# Redesigning a minibinder for a DOPA 4,5-dioxygenase family protein

The target is a DOPA 4,5-dioxygenase family protein from Chitinimonas.

Target sequence: MSTTLKPAPVQVLTTIFHYHAHVYYDAATREQALLLRERVAQRFAVDMGCLFEQAVGPHPCAQYEIGFEQALFGSLVPWLMLNRLGLPVLVHPNTDAELADHVDHTLWLGGPLALRTDNLAVSLQAQGQSAPRPVVINTAPSQEN

Starting binder sequence: SDVAKEVFKFVKENPGATDEEIVEFLLKIRNDPKAAKELKKVMAELSSKEGQALREAMKNNPKLRAAYEALERMFDIYGFLFF

The predicted pose of the binder on its target:
Amino acid sequence: MSTTLKPAPVQVLTTIFHYHAHVYYDAATREQALLLRERVAQRFAVDMGCLFEQAVGPHPCAQYEIGFEQALFGSLVPWLMLNRLGLPVLVHPNTDAELADHVDHTLWLGGPLALRTDNLAVSLQAQGQSAPRPVVINTAPSQEN
Amino acid sequence: SDVAKEVFKFVKENPGATDEEIVEFLLKIRNDPKAAKELKKVMAELSSKEGQALREAMKNNPKLRAAYEALERMFDIYGFLFF
């Protein structure tokens, strides 16, 4: 058994549609998570997600999602490095490769946490590698007009 | 909400739904950004204390047990497709 690894070709940045940050919490840290959520929403034009109070899909505990565009990456992510209140944060891109986005394309602040990725692979296989669809669940934050 | 009605209608009318059928249903909603946003709200409500109580009540009702199991699979599959 000797399969030689070959380097993967370079992927271009335009493969990335947008980003998610997931802020994880539990009962003991919920108040910090809510404060952080409020502070981010006050300072950044993000798509602030609802609270999920239990594990869902790959996420092993309570969390909320922050959706954001590439233009915010250079400000929001460093702001979270300084201001996440000790909470673990997963930052990942959204591309066509949803499993890789949660496994390979991750940036952890205060992690990693063990994600539940077995079902993601099964769900993608159940699609049978069907026609590509845009992964657009980040509804761009509404700007006050 | 219309999306909430569609979710409960699906699980009640398709109690033996396969994972593939659930994926198809969810992907149809994901292709409409307004419906996808509303689905997130529905699923977040199901994750709340009140939503957990509703799901427990479905689990304990023999007429709704199959719909409950489909909803539980849908909730988990949703998280993989939308997050």

All structures here are predictions, and every binding outcome is computed from them rather than measured.

## The last helix and its neighbors

Round 1 applies L46F+S48N+G79E to the starting binder. L46 grazes target Q54, S48 grazes target E53, and G79 lies lightly against target V56, G57 and P58. The variant is expected to be a much weaker binder, so the start remains the running best. No reliable complex emerges. Glutamate may not fit where glycine meets the target loop, though the mutations cannot be separated.

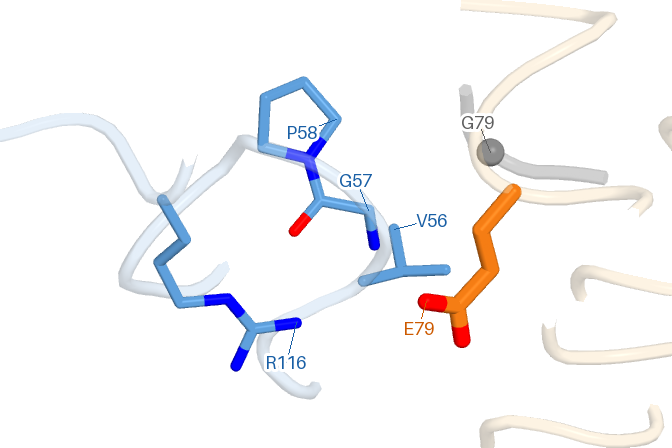
G79E beside target V56, G57 and P58, with the old side chain gray, the new one orange and target residues blue. Only one of the repeated predictions is pictured each time, with dashes for its possible hydrogen bonds; the text follows the consensus of the predictions, so the two can differ.

Round 2 tries N31R+G79F+F80L. Binder N31 has no lasting contact, G79 borders the same loop, and F80 rests against target G57, P58, N119 and L120. A much weaker binder is expected, and the mutations are dropped. Its placement is uncertain, but phenylalanine could crowd the loop while leucine underfills the space beside it.

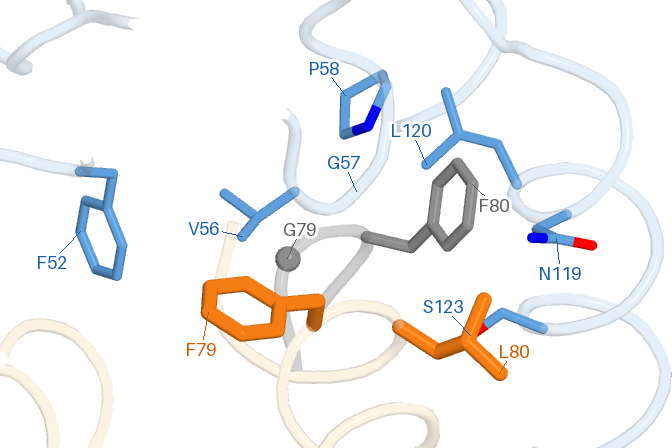
G79F+F80L near target G57, P58, N119 and L120.

Round 3, R30M+M43Q, changes a salt-bridge partner of target E98 and a methionine lying on target F52. This pair is set aside, as it is expected to give a much weaker binder. With no dependable model of the complex, the lost charge pairing is only a plausible cause.

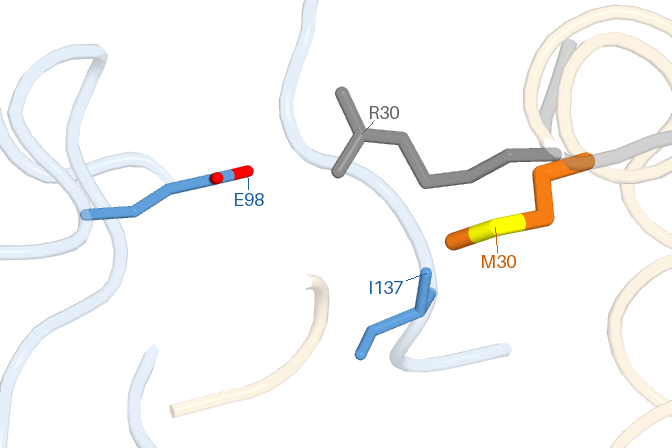
R30M near target E98 and I137, with the variant laid onto the earlier pose.

Round 4 makes K28R+N31R+F80I+F82Y. Binder K28 and N31 lack steady partners, F80 spans two target loops, and F82 brushes target H20 and E65. The prediction is a weaker binder, and the start stays. I80 reaches only target S123, while binder F83 shifts from target H22 and F52 toward P58, E98 and L120. Branched isoleucine probably cannot replace the broad ring.

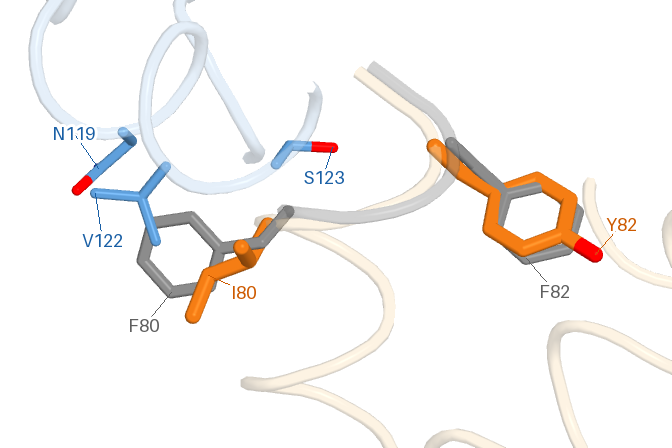
F80I+F82Y with target N119, V122 and S123, the old binder laid onto the new pose.

## Target F52 and the loop that follows

Round 5 introduces A44V+S47A. Binder A44 sits on target C50 and F52, while S47 touches target F52 and hydrogen-bonds to the target E53 backbone. Expected to be a weaker binder, the variant is not kept. Both new residues still meet target F52, but the C50 contact and the hydrogen bond disappear. Losing serine's hydroxyl likely contributes.

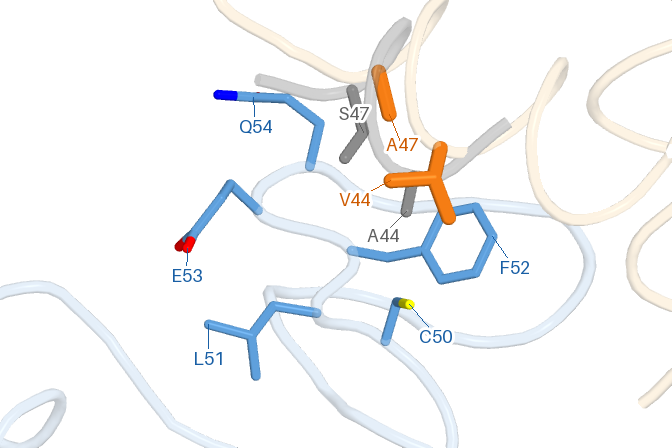
A44V+S47A against target C50, F52 and E53.

Round 6 combines A44P+F80Y+F83R. Besides the packing residues A44 and F80, it alters terminal F83, which contacts target H22, F52, V56, H59 and E65 and bonds through its backbone to target H92 and H102. The result is expected to be a much weaker binder and is discarded. No clear binding mode appears; proline may disrupt the binder's third helix.

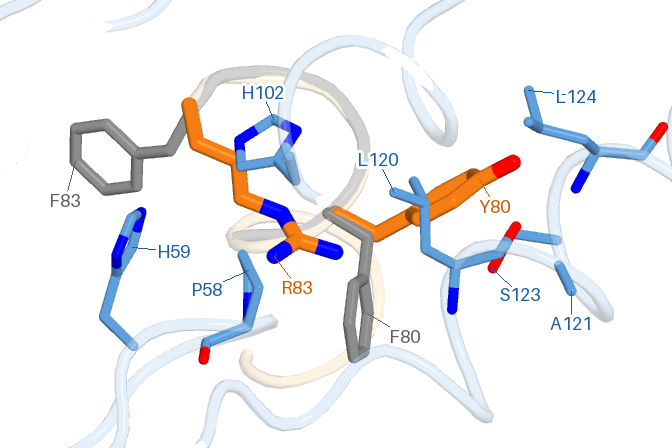
F80Y+F83R near target P58, H59, H102 and L120, with the variant laid onto the earlier pose.

Round 7 tests L27E+G79L, where L27 skims target Q127 and G79 skims target V56 through P58. A much weaker binder is predicted, leaving the running best unchanged. The complex cannot be modelled with confidence. Charged, aromatic and aliphatic replacements of G79 now share this result, suggesting a lack of room, although each has companion mutations.

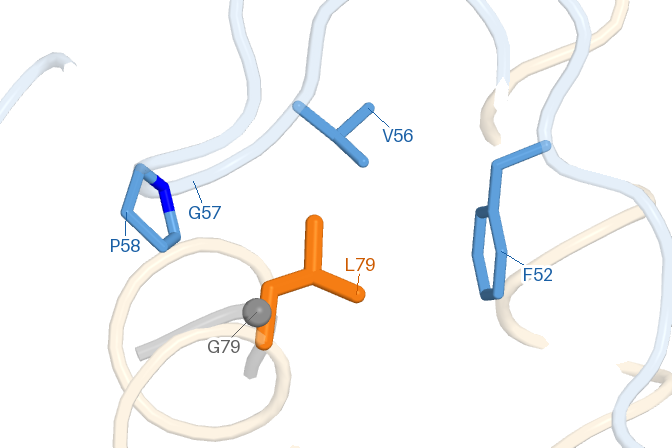
G79L beside target F52, V56, G57 and P58.

In round 8, F75E+I77V replaces a ring lying on target Q54 and V56 and an isoleucine just reaching target S123. The pair is expected to make a weaker binder and is dropped. E75 keeps only target V56, V77 meets target V122, and binder F80 loses target G57 and N119. A charge may suit the nonpolar surface of V56 poorly.

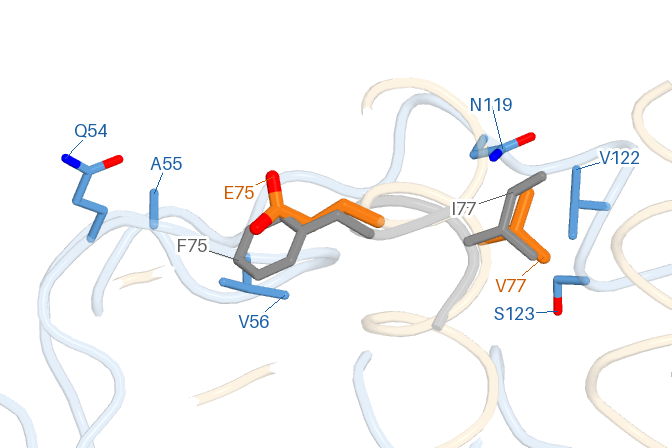
F75E+I77V near target Q54, V56, V122 and S123.

Round 9 is D76T+L81F+F83Y. Binder D76 forms a salt bridge with target R116 and hydrogen-bonds to target N119 and the G57 backbone. L81 grazes target E98 and Q127, and F83 occupies the histidine-lined pocket. The expectation is a weaker binder, so nothing carries forward. F81 settles on target S123 and Q127, and Y83 on target H20, E98 and H102, but T76 holds nothing. The new packing probably cannot repay the loss of aspartate's polar network.

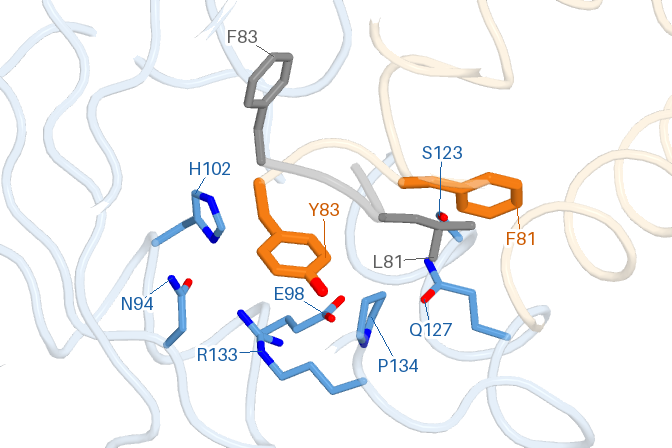
L81F+F83Y with target E98, H102, S123 and Q127.

Round 10, A44K+F80M, revisits the alanine on target C50 and F52 and the ring by target P58 and L120. It is expected to yield a much weaker binder, and the start is retained. There is no trustworthy pose to inspect, but lysine may be too long and methionine too flexible for these sites.

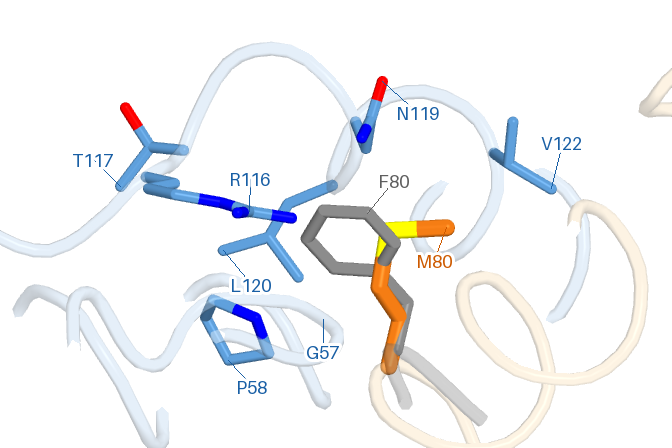
F80M near target G57, P58, N119 and L120.

Round 11 brings M43I+Y78W, changing two residues that lean on target F52. This variant is expected to be a weaker binder and is left behind. I43 touches target F52 and V56, whereas W78 only skims V56, and binder F83 loses target H22 and H59. The larger indole may unsettle the nearby terminus.

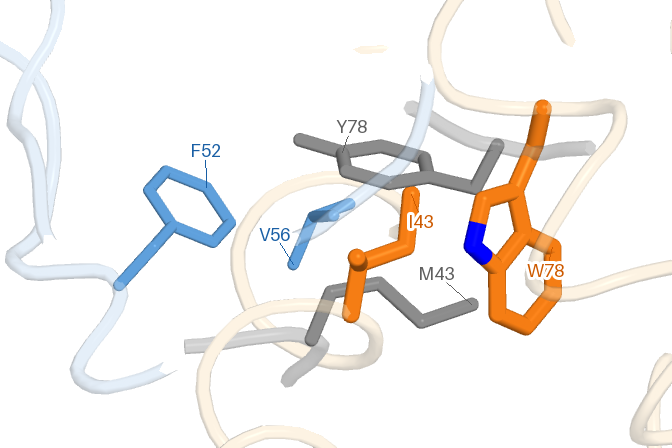
M43I+Y78W beside target F52 and V56.

## The histidine pocket and its rim

Round 12 makes M43F+E45F+F83N. Binder M43 lies on target F52, E45 has no regular partner, and F83 fills the pocket. The variant is expected to be a stronger binder and becomes the running best. N83 hydrogen-bonds to target E98, rests on target P58 and H102, and bonds through its backbone to target H22 and H59. F43 scarcely reaches target F52, and F45 makes no lasting contact. A small amide plausibly suits this polar pocket, though its effect is not isolated.

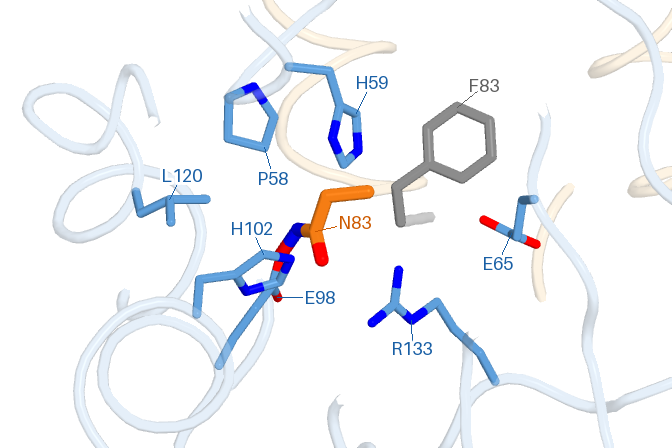
F83N among target P58, H59, E98 and H102.

Round 13 tries K40E+L54F+R55L+N83Q on that design. Binder K40 pairs with target E65, L54 has no steady contact, R55 hydrogen-bonds to target Q54, and N83 holds the pocket. A stronger binder is predicted, and all four mutations carry forward. E40 lies along target G49, C50 and F52 and bonds to the C50 backbone, while binder K37 gains a bond to the target M48 backbone. Q83 touches target F52 and V56, bonds to target Q63 and keeps the backbone bond to target H59. Binder F54 and L55 lack steady partners. The new backbone bonds may outweigh the surrendered salt bridge.

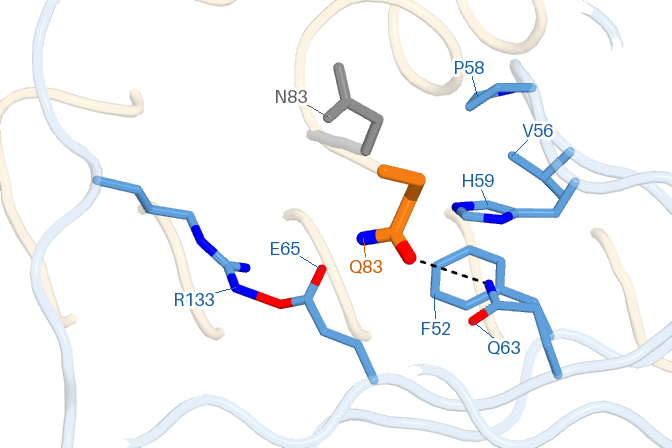
N83Q among target F52, V56, H59 and Q63.

Round 14 applies S47Q+F80L. Binder S47 now engages target F52, E53 and Q54, and F80 still spans its two loops. Because a weaker binder is expected, the round 13 design stays. Q47 bonds to the target E53 and Q54 backbone, but L80 retains only target N119. Leucine likely offers too little surface to bridge the loops.

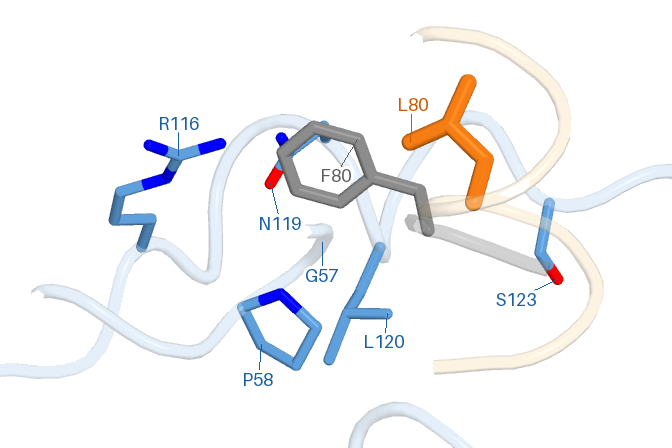
F80L near target G57, P58, N119 and L120.

Round 15 tests S47N+Q52Y+Y78A+F80Y. Alongside S47 and F80, it changes binder Q52, which touches target Q54, and Y78, which touches target F52. The combination is expected to be a weaker binder and is not adopted. N47 and Y80 largely preserve the old contacts, with Y80 adding a bond to the target G57 backbone. Binder Y52 and A78 lose their partners, and that missing packing may explain the decline.

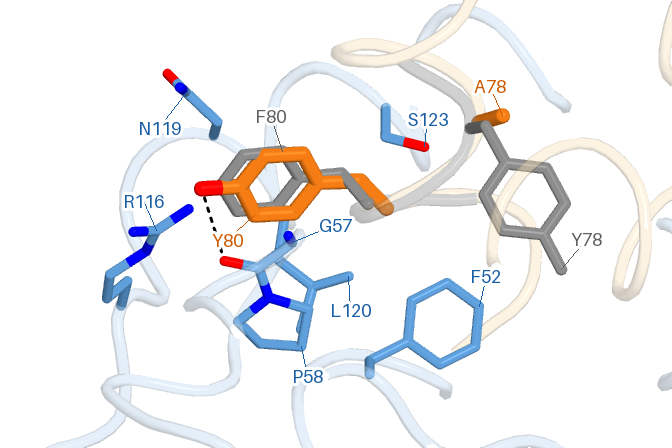
Y78A+F80Y with target F52, G57, P58 and N119.

Round 16 introduces E40N+F80Y+F82Y+Q83H. Binder E40 holds the target C50 backbone, F80 bridges the loops, F82 grazes target E65 and R133, and Q83 bonds to target H59 and Q63. The models point to a weaker binder, so the running best stands. Y80 bonds to the target G57 and R116 backbones and H83 to target E65, while Y82 only brushes target R133. N40 hardly reaches target C50 and F52, so the new bonds may not make up for glutamate's lost reach and charge.

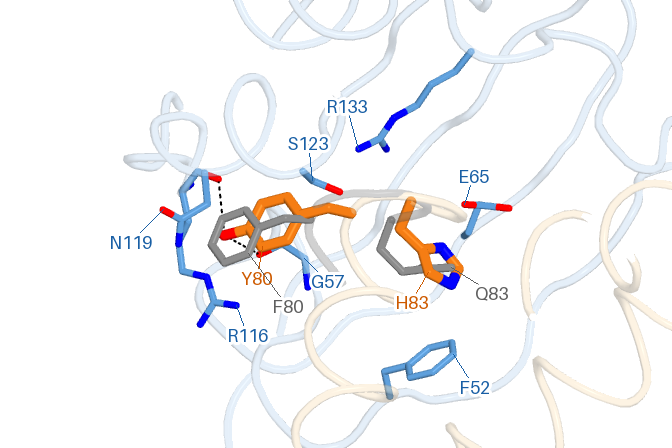
F80Y+Q83H near target F52, G57, E65 and R116.

Round 17 is I77N+Q83N. Binder I77 now has no steady contact, while Q83 engages target F52, V56, H59 and Q63. This variant is expected to be a stronger binder, and both mutations are kept. N77 finds no partner. N83 rests on target P58 and H102, bonds to H102, and uses its backbone to bond to target H59 and H102. Binder F82 also gains a backbone bond to target R133. The shorter amide may seat the terminus better, in which case the gain in round 13 could come from the other mutations there.

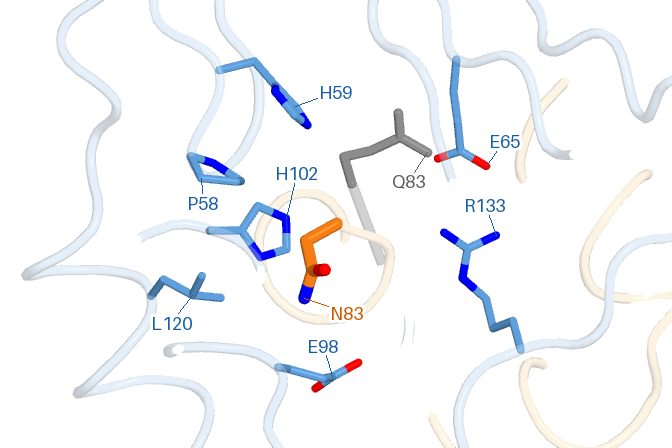
Q83N among target P58, H59, E98 and H102.

## The whole interface

The overall best is the round 17 design, carrying K40E+M43F+E45F+L54F+R55L+I77N+F83N. Its interface is confidently modelled, and it is expected to be a much stronger binder than the start.

Final binder sequence: SDVAKEVFKFVKENPGATDEEIVEFLLKIRNDPKAAKELEKVFAFLSSKEGQAFLEAMKNNPKLRAAYEALERMFDNYGFLFN

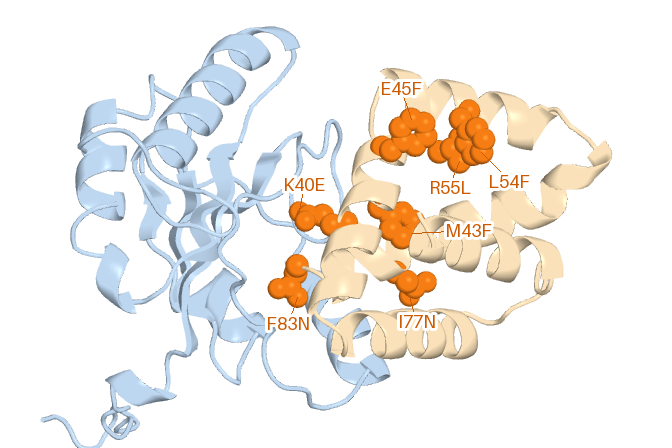
The final complex, with the target pale blue, the binder pale orange and side chains that differ from the start as orange spheres.

Every round changes several residues, so preferences at single positions are inferences. Along the target stretch from D47 to Q54, the predictions favor binder K37 for a salt bridge, E40 and S47 for hydrogen bonds to the target backbone, and a small A44 for close packing. On the binder's last helix they favor aromatic F75 and Y78 against target V56 and F52, glycine at 79, and phenylalanine at 80 between the target P58 and L120 loops. They also favor keeping R30 opposite target E98, retaining D76, and ending the chain with an amide side chain, probably asparagine, among the target histidines. Direct contacts do not explain any benefit from binder F43, F45, F54, L55 or N77.

The predictions disfavor bulky residues at binder position 79, valine, proline or lysine at 44, and every tested replacement of F80, even a tyrosine that adds hydrogen bonds.